The starting design is an 88-residue minibinder that lays two helices against a response regulator from a Dadabacteria bacterium. The target sequence may be a single domain of that protein.

Target: MRTSRKTICVVADDVFFSSKIENTAKDLDIGVIKVKNREELPDKIEGKTIDLVIIDLASRKIDAEKVFTKLKNSKKHGKVFCIGYLPHVERELADKFKEKGVDLVIPRSKFSREMSAIIKENLKQQ

Starting design: MSKLEEEIIEEIKEEKRQRAFKRFIKVANRIERIVEKEIKRKVRKKLPPGSKEAKELEEKLFQRFILKLQKIANKIFEKQDKKIDKLV

Folding the sequences together gives this model.
Amino acid sequence: MRTSRKTICVVADDVFFSSKIENTAKDLDIGVIKVKNREELPDKIEGKTIDLVIIDLASRKIDAEKVFTKLKNSKKHGKVFCIGYLPHVERELADKFKEKGVDLVIPRSKFSREMSAIIKENLKQQ
Amino acid sequence: MSKLEEEIIEEIKEEKRQRAFKRFIKVANRIERIVEKEIKRKVRKKLPPGSKEAKELEEKLFQRFILKLQKIANKIFEKQDKKIDKLV
């Protein structure tokens, strides 16, 4: 017996890493909505149930702070669990997003090594 | 019929892109594991295993490798996109 399919929203512009996330989610039978910029976020998630949000916090092309703020102000999606990832050396940036309320902030290298487990753990607790 | 034809062509392009990315990601994951093991082996020759200093150096070196792999991978994916776009 299978539960209803979960859906994650991935906010990232890097093709390699976002494809790695998408491939991992597909192997777990998890749906993926990819968002490459702030402007397309509303249209892509409107009317949809999102079980987890994953944001590249150090993207040079996507303003992660504005995306996170827009998401948190959303009536429907403001309480969705949010994982942010960034390079290990960006300690000040990591602290900034933890203070803003990102639920889990992890190094990109850790996320890469443990991607399946991290996704499963944080979807299961919802 | 041009709209339907365009939709079908874009579906074919996306399927080819996904197959190429999946194969590359499997290879990249294998290389990541090999490189991680080599980094640990080399660091352990110079620093006590499990020390804070060893863990920090291992992470720094692995992060540098991942960034280089990402840059290379993105160039490969860009070239594949251009080849797939030329199929029409």

Both binder helices gather around the target's hydrophobic F16. Helix 1 also reaches the target's K20 and R113, while helix 2 runs past its R108, S109 and the loop carrying P87 and H88. All structures and binding effects described here are computed, and none has been measured. Each mutant alters the binder, starting from the running best and being compared with it.

## Position 73

What does A73E do in helix 2? The mutant ranks worse. The binder's A73 rests against the target's F16, and with glutamate there the model finds no reliable pose. A larger, charged side chain probably fits poorly against that aromatic ring.

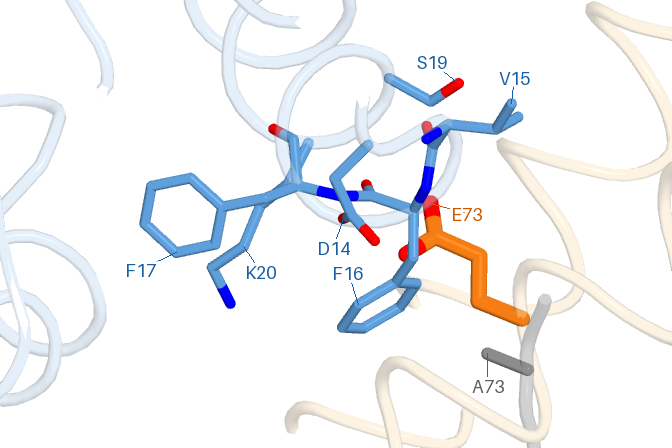
A73E laid onto the earlier pose near target D14, V15, F16 and F17, with the old side chain gray, the new one orange and target residues blue. Throughout, dashed lines are the polar contacts of just the one model drawn; the discussion ignores those that don't recur across predictions.

## Position 62

How does F62M fare in helix 2? Predicted binding is weaker. The binder's F62 lies against target S109 and R113, whereas the methionine mutant cannot be placed with confidence. In this design, the flat ring may give support that a flexible chain does not.

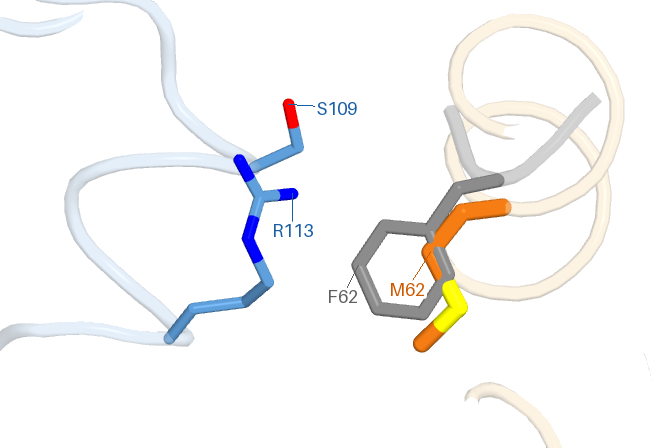
F62M beside target S109 and R113.

## Position 29

Does N29D in helix 1 make a difference? The ranking is essentially unchanged, and N29 stays. A hydrogen bond to the target's K20 becomes a salt bridge. The binder's E32 already pairs with that lysine, so a second acid may add little.

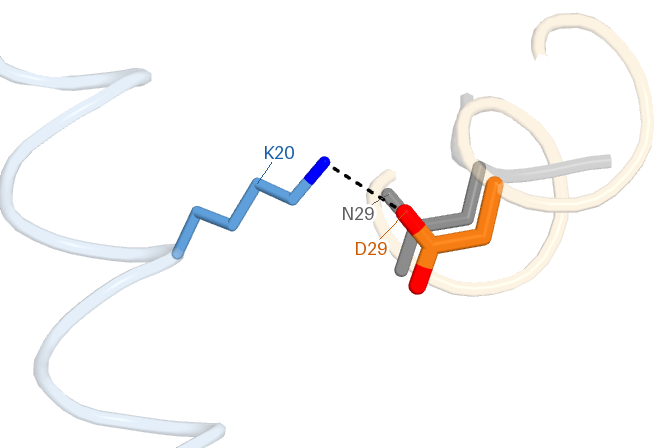
N29D beside target K20.

## Positions 62 and 74

What if F62M comes with N74A in helix 2? The mutant is expected to be a weaker binder, and its pose is uncertain. Alanine cannot make N74's hydrogen bonds to target D14 and the backbone of F16. However, F62M alone already ranks worse, so the effect of N74A is unknown.

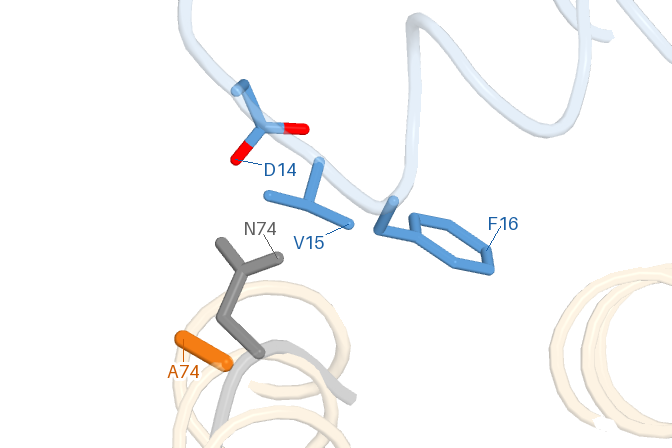
N74A laid onto the earlier pose near target D14, V15 and F16.

## Position 18

What follows from Q18E in helix 1? It ranks worse, with no dependable pose. The binder's Q18 only grazes the target's E22, but an acid here could repel that glutamate.

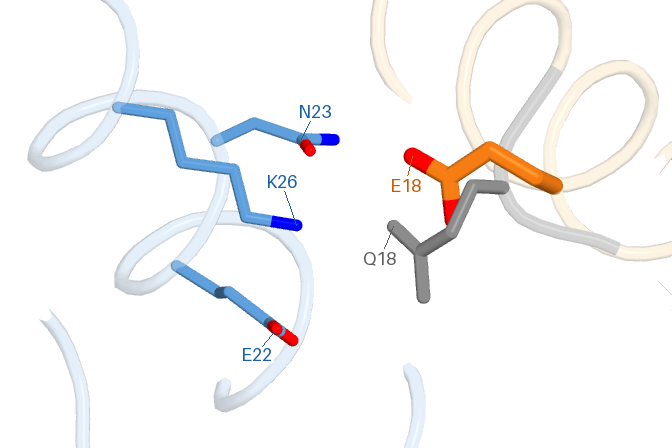
Q18E near target E22, N23 and K26.

## Position 63

How does Q63D affect helix 2? The modelled interface improves, and this becomes the running best. Aspartate keeps glutamine's contact with target P87 and adds a salt bridge to R108, a plausible source of the gain.

Elsewhere, binder E56 gains a hydrogen bond to target H88, and I66 meets target F17. The binder's N74 loses its hydrogen bonds to D14 and F16, and its F77 leaves F16.

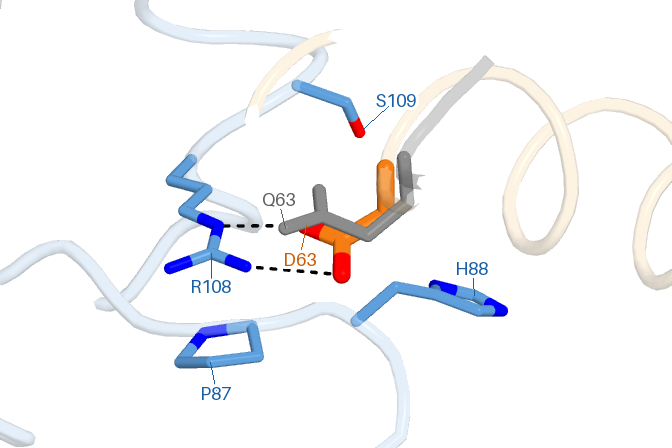
Q63D among target P87, H88, R108 and S109.

## Positions 25 and 63

What happens with I25S in helix 1 and D63Y in helix 2? Predicted binding is much weaker, and the pose is unresolved. Serine shrinks the hydrophobic side chain that covers target F16, S19 and K20, while tyrosine removes the charge that pairs with R108. Either could be responsible.

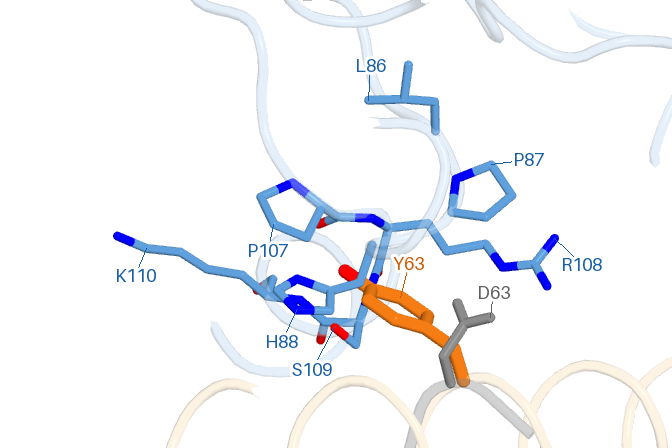
D63Y laid onto the earlier pose near target P87, H88, R108 and S109.

## Positions 73 and 77

What comes of A73T and F77M in helix 2? The modelled interface deteriorates. T73 still touches target F16 and M77 still touches V15, but the binder's F24 loses contact with F16. Branched threonine may crowd that ring, though the two mutations cannot be separated here.

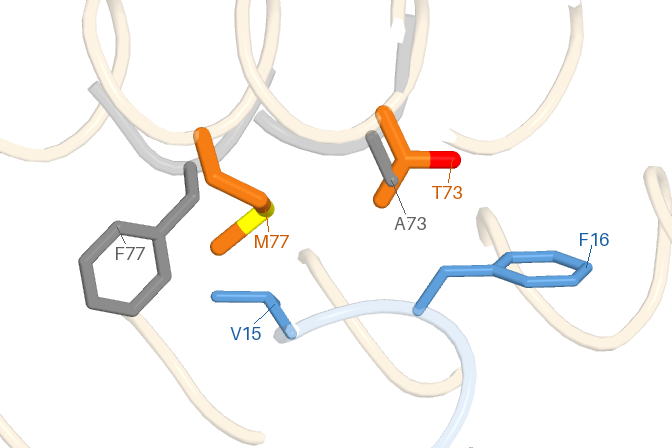
A73T and F77M beside target V15 and F16.

## Position 77

Does F77Y change anything? It ranks about level, so F77 is retained. Both rings sit against the target's V15, and the added hydroxyl finds no new partner.

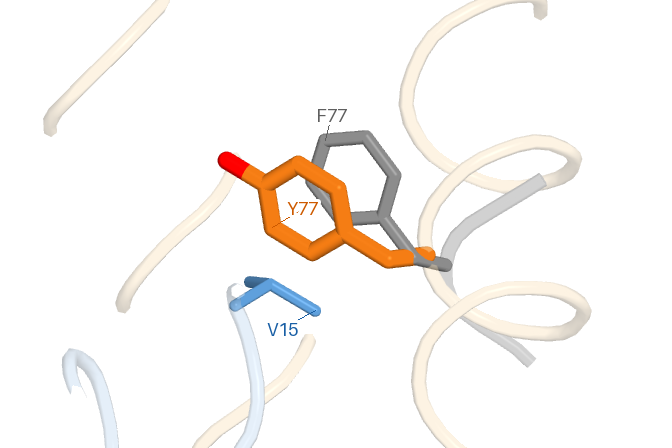
F77Y beside target V15.

## Position 21

What is the effect of F21L in helix 1? Predicted binding is stronger, and leucine is carried forward. By now F21 touches target V15 and S19, while L21 keeps only S19. The smaller side chain may fit more easily, but the contacts alone do not explain the gain.

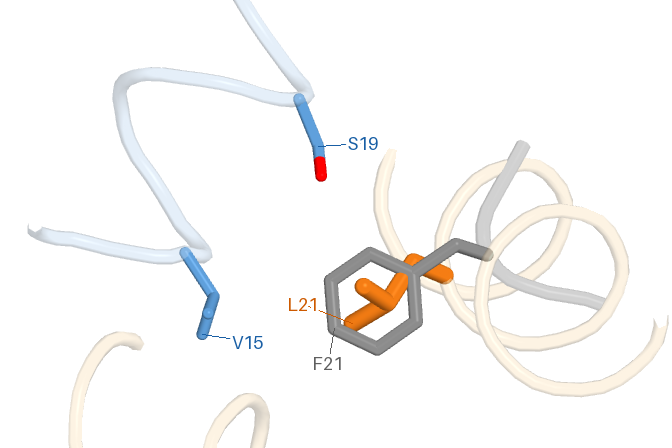
F21L near target V15 and S19.

## Positions 56 and 66

How do E56D and I66V, both shortening side chains in helix 2, turn out? The mutant ranks better and becomes the running best. D56 preserves the hydrogen bond to target H88 and the salt bridge to R91. V66 stays against target F17, S109 and S112 but gives up R108. Shorter side chains might let the helix settle more comfortably, though neither mutation can be credited alone.

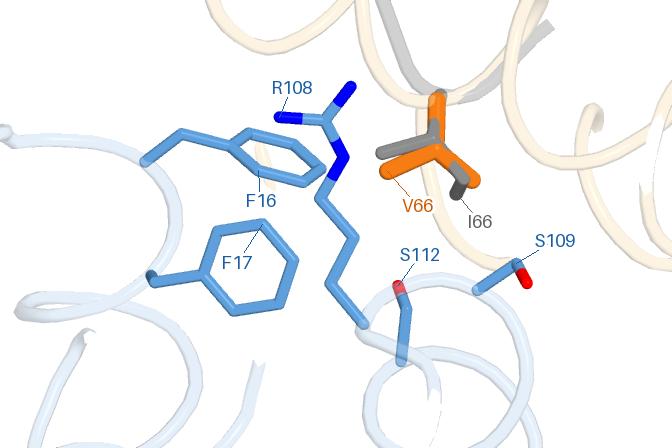
I66V among target F16, F17, R108, S109 and S112.

## Position 25

What does I25D do in helix 1? The mutant is expected to be a far weaker binder, with no trustworthy pose. Isoleucine lies against target F16, S19 and K20. Although aspartate could in principle pair with the lysine, it puts a charge beside the aromatic ring. Together with the I25S mutant, this suggests a need for hydrophobic bulk.

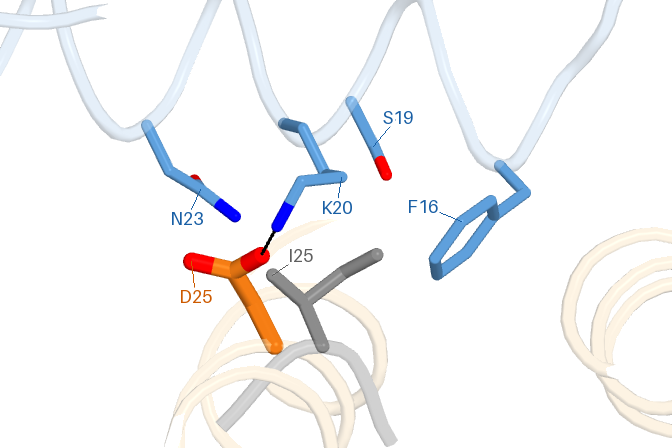
I25D near target F16, S19, K20 and N23.

## Positions 36 and 62

What about E36N in helix 1 together with F62M? The modelled interface improves, and both mutations are kept. N36 still lies against target R113 but loses the salt bridge, and M62 only brushes S109 and R113.

These reduced contacts do not account for the result. Since F62M ranks worse in the starting design, its effect may depend on its neighbors, or E36N may outweigh its cost.

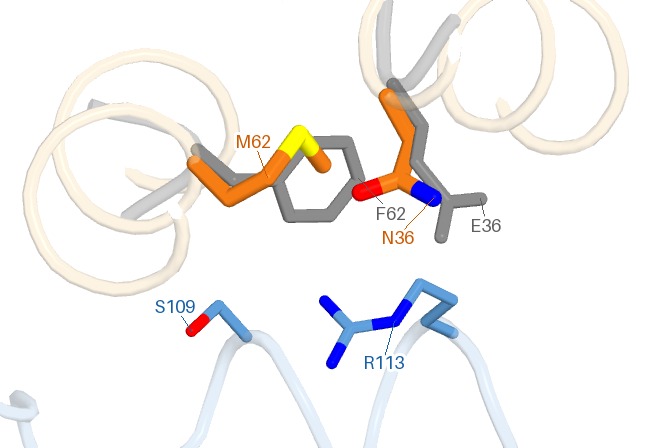
F62M and E36N near target S109 and R113.

## Positions 74 and 77

How does helix 2 respond to N74A and F77A? This mutant ranks better and takes over as the running best. Position 74 gives up the hydrogen bond it has by now formed to the backbone of target V15, and scarcely touches that residue. A77 packs against V15, which F77 had come to merely skim.

Binder E14 gains a salt bridge to target K34, L21 reaches V15 and E32 packs against S112, while A28 leaves F16. Removing bulk may let the helices reseat, but the credit belongs to the pair.

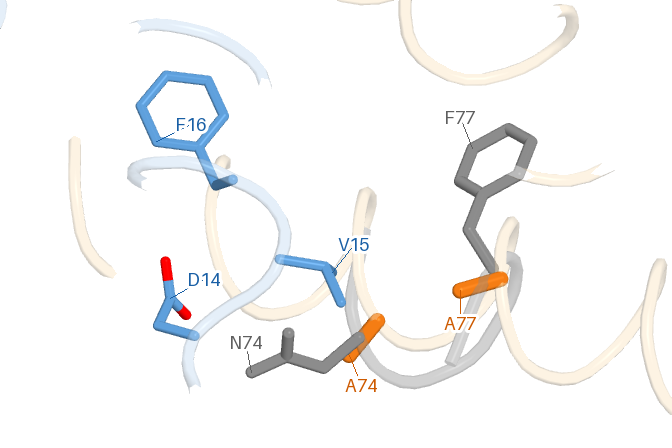
N74A and F77A near target D14, V15 and F16.

## Positions 32 and 69

What results from E32A in helix 1 and L69K in helix 2? The mutant ranks far worse and cannot be confidently placed. Alanine cannot supply E32's salt bridge to target K20 or its hydrogen bonds to S112 and the R113 backbone. Lysine puts a charge where leucine covers target F16. Both look costly, and their shares are unknown.

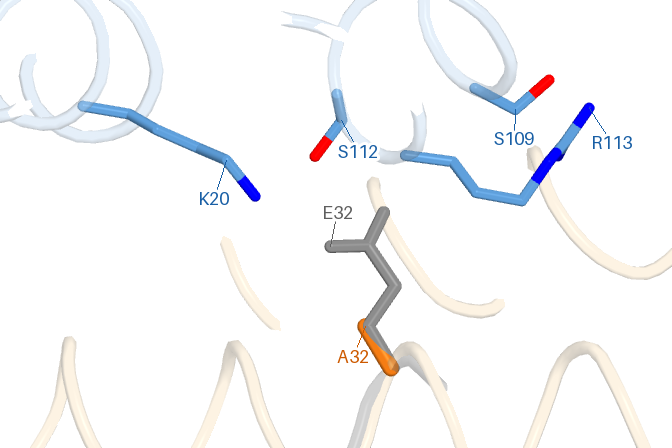
E32A laid onto the earlier pose near target K20, S109, S112 and R113.

## Position 59

What does E59K do in helix 2? Predicted binding weakens. E59 forms a salt bridge with target R113, hydrogen-bonds to S109 and the K110 backbone, and touches H88 and P107. Lysine keeps only H88, probably because a positive charge suits this basic patch poorly.

The binder's E32 also loses contacts with target S112 and R113, and its K52 comes close to the like-charged R91. New packing by binder A28 on F16 and M62 on S109 does not make up the difference.

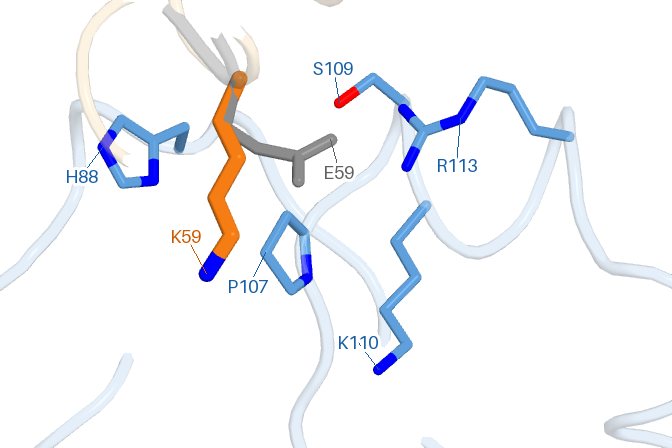
E59K among target H88, P107, S109, K110 and R113.

## Positions 18 and 74

How do Q18N in helix 1 and A74S in helix 2 compare? Predicted binding is about the same, and neither is adopted. N18 loses a faint contact with target E22, while S74, like alanine, just grazes V15. Both positions are peripheral in this pose, which may explain why mild changes are tolerated.

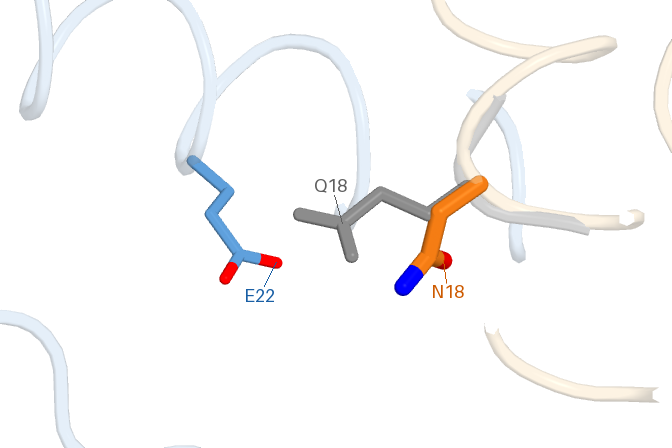
Q18N near target E22.

## Position 16

Does K16E in the binder's helix 1 matter? The ranking holds steady, so K16 remains. Neither side chain has a lasting target contact, and a new contact between binder Q18 and target E22 brings no clear benefit.

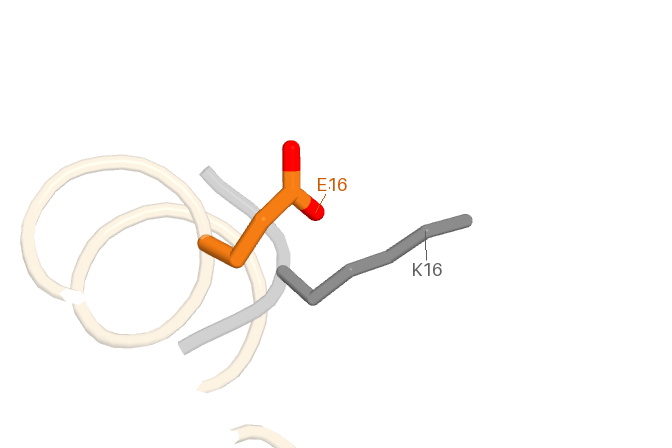
K16E, with no target residue close enough to be drawn.

## What the target wants

The best design overall carries F21L, E36N, E56D, F62M, Q63D, I66V, N74A and F77A. It ranks far better than the start, and its interface is predicted with confidence.

Final design: MSKLEEEIIEEIKEEKRQRALKRFIKVANRIERIVNKEIKRKVRKKLPPGSKEAKDLEEKLMDRFVLKLQKIAAKIAEKQDKKIDKLV

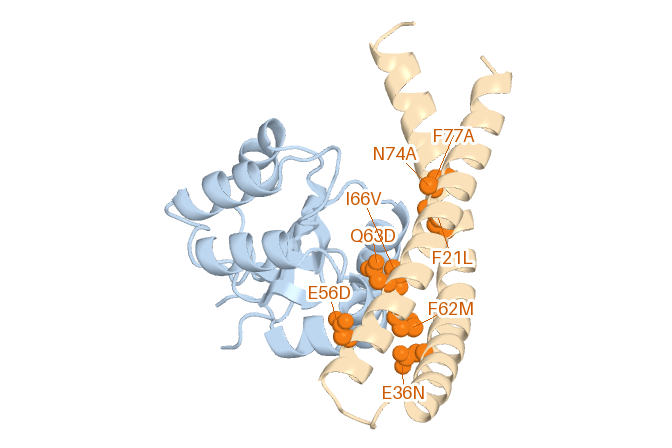
The whole final complex, with the target pale blue, the binder pale orange and side chains that differ from the start as orange spheres.

The predictions favor hydrophobic cover for the target's F16, supplied by binder F24, I25, L69 and A73. Every mutant that puts a polar or charged residue at 25, 69 or 73 ranks worse, although only I25D and A73E are tested alone. Nearby, modest side chains suit the best design, with L21 and A77 against target V15 and V66 against F17. The binder's Q70, never varied, hydrogen-bonds to target D14 and R108.

Around that core, the predictions favor binder acids facing target bases: E32 with K20, D56 with R91, E59 with R113 and D63 with R108. Single mutations support this most directly at 59 and 63. Salt bridges do not always help, since adding one at 29 changes little and the best design drops one at 36.

The modelled results argue against charge beside target F16, lysine at binder position 59 and an acid at 18 facing target E22. They also favor judging each mutation in context, as F62M and N74A appear in both lower-ranked and higher-ranked mutants.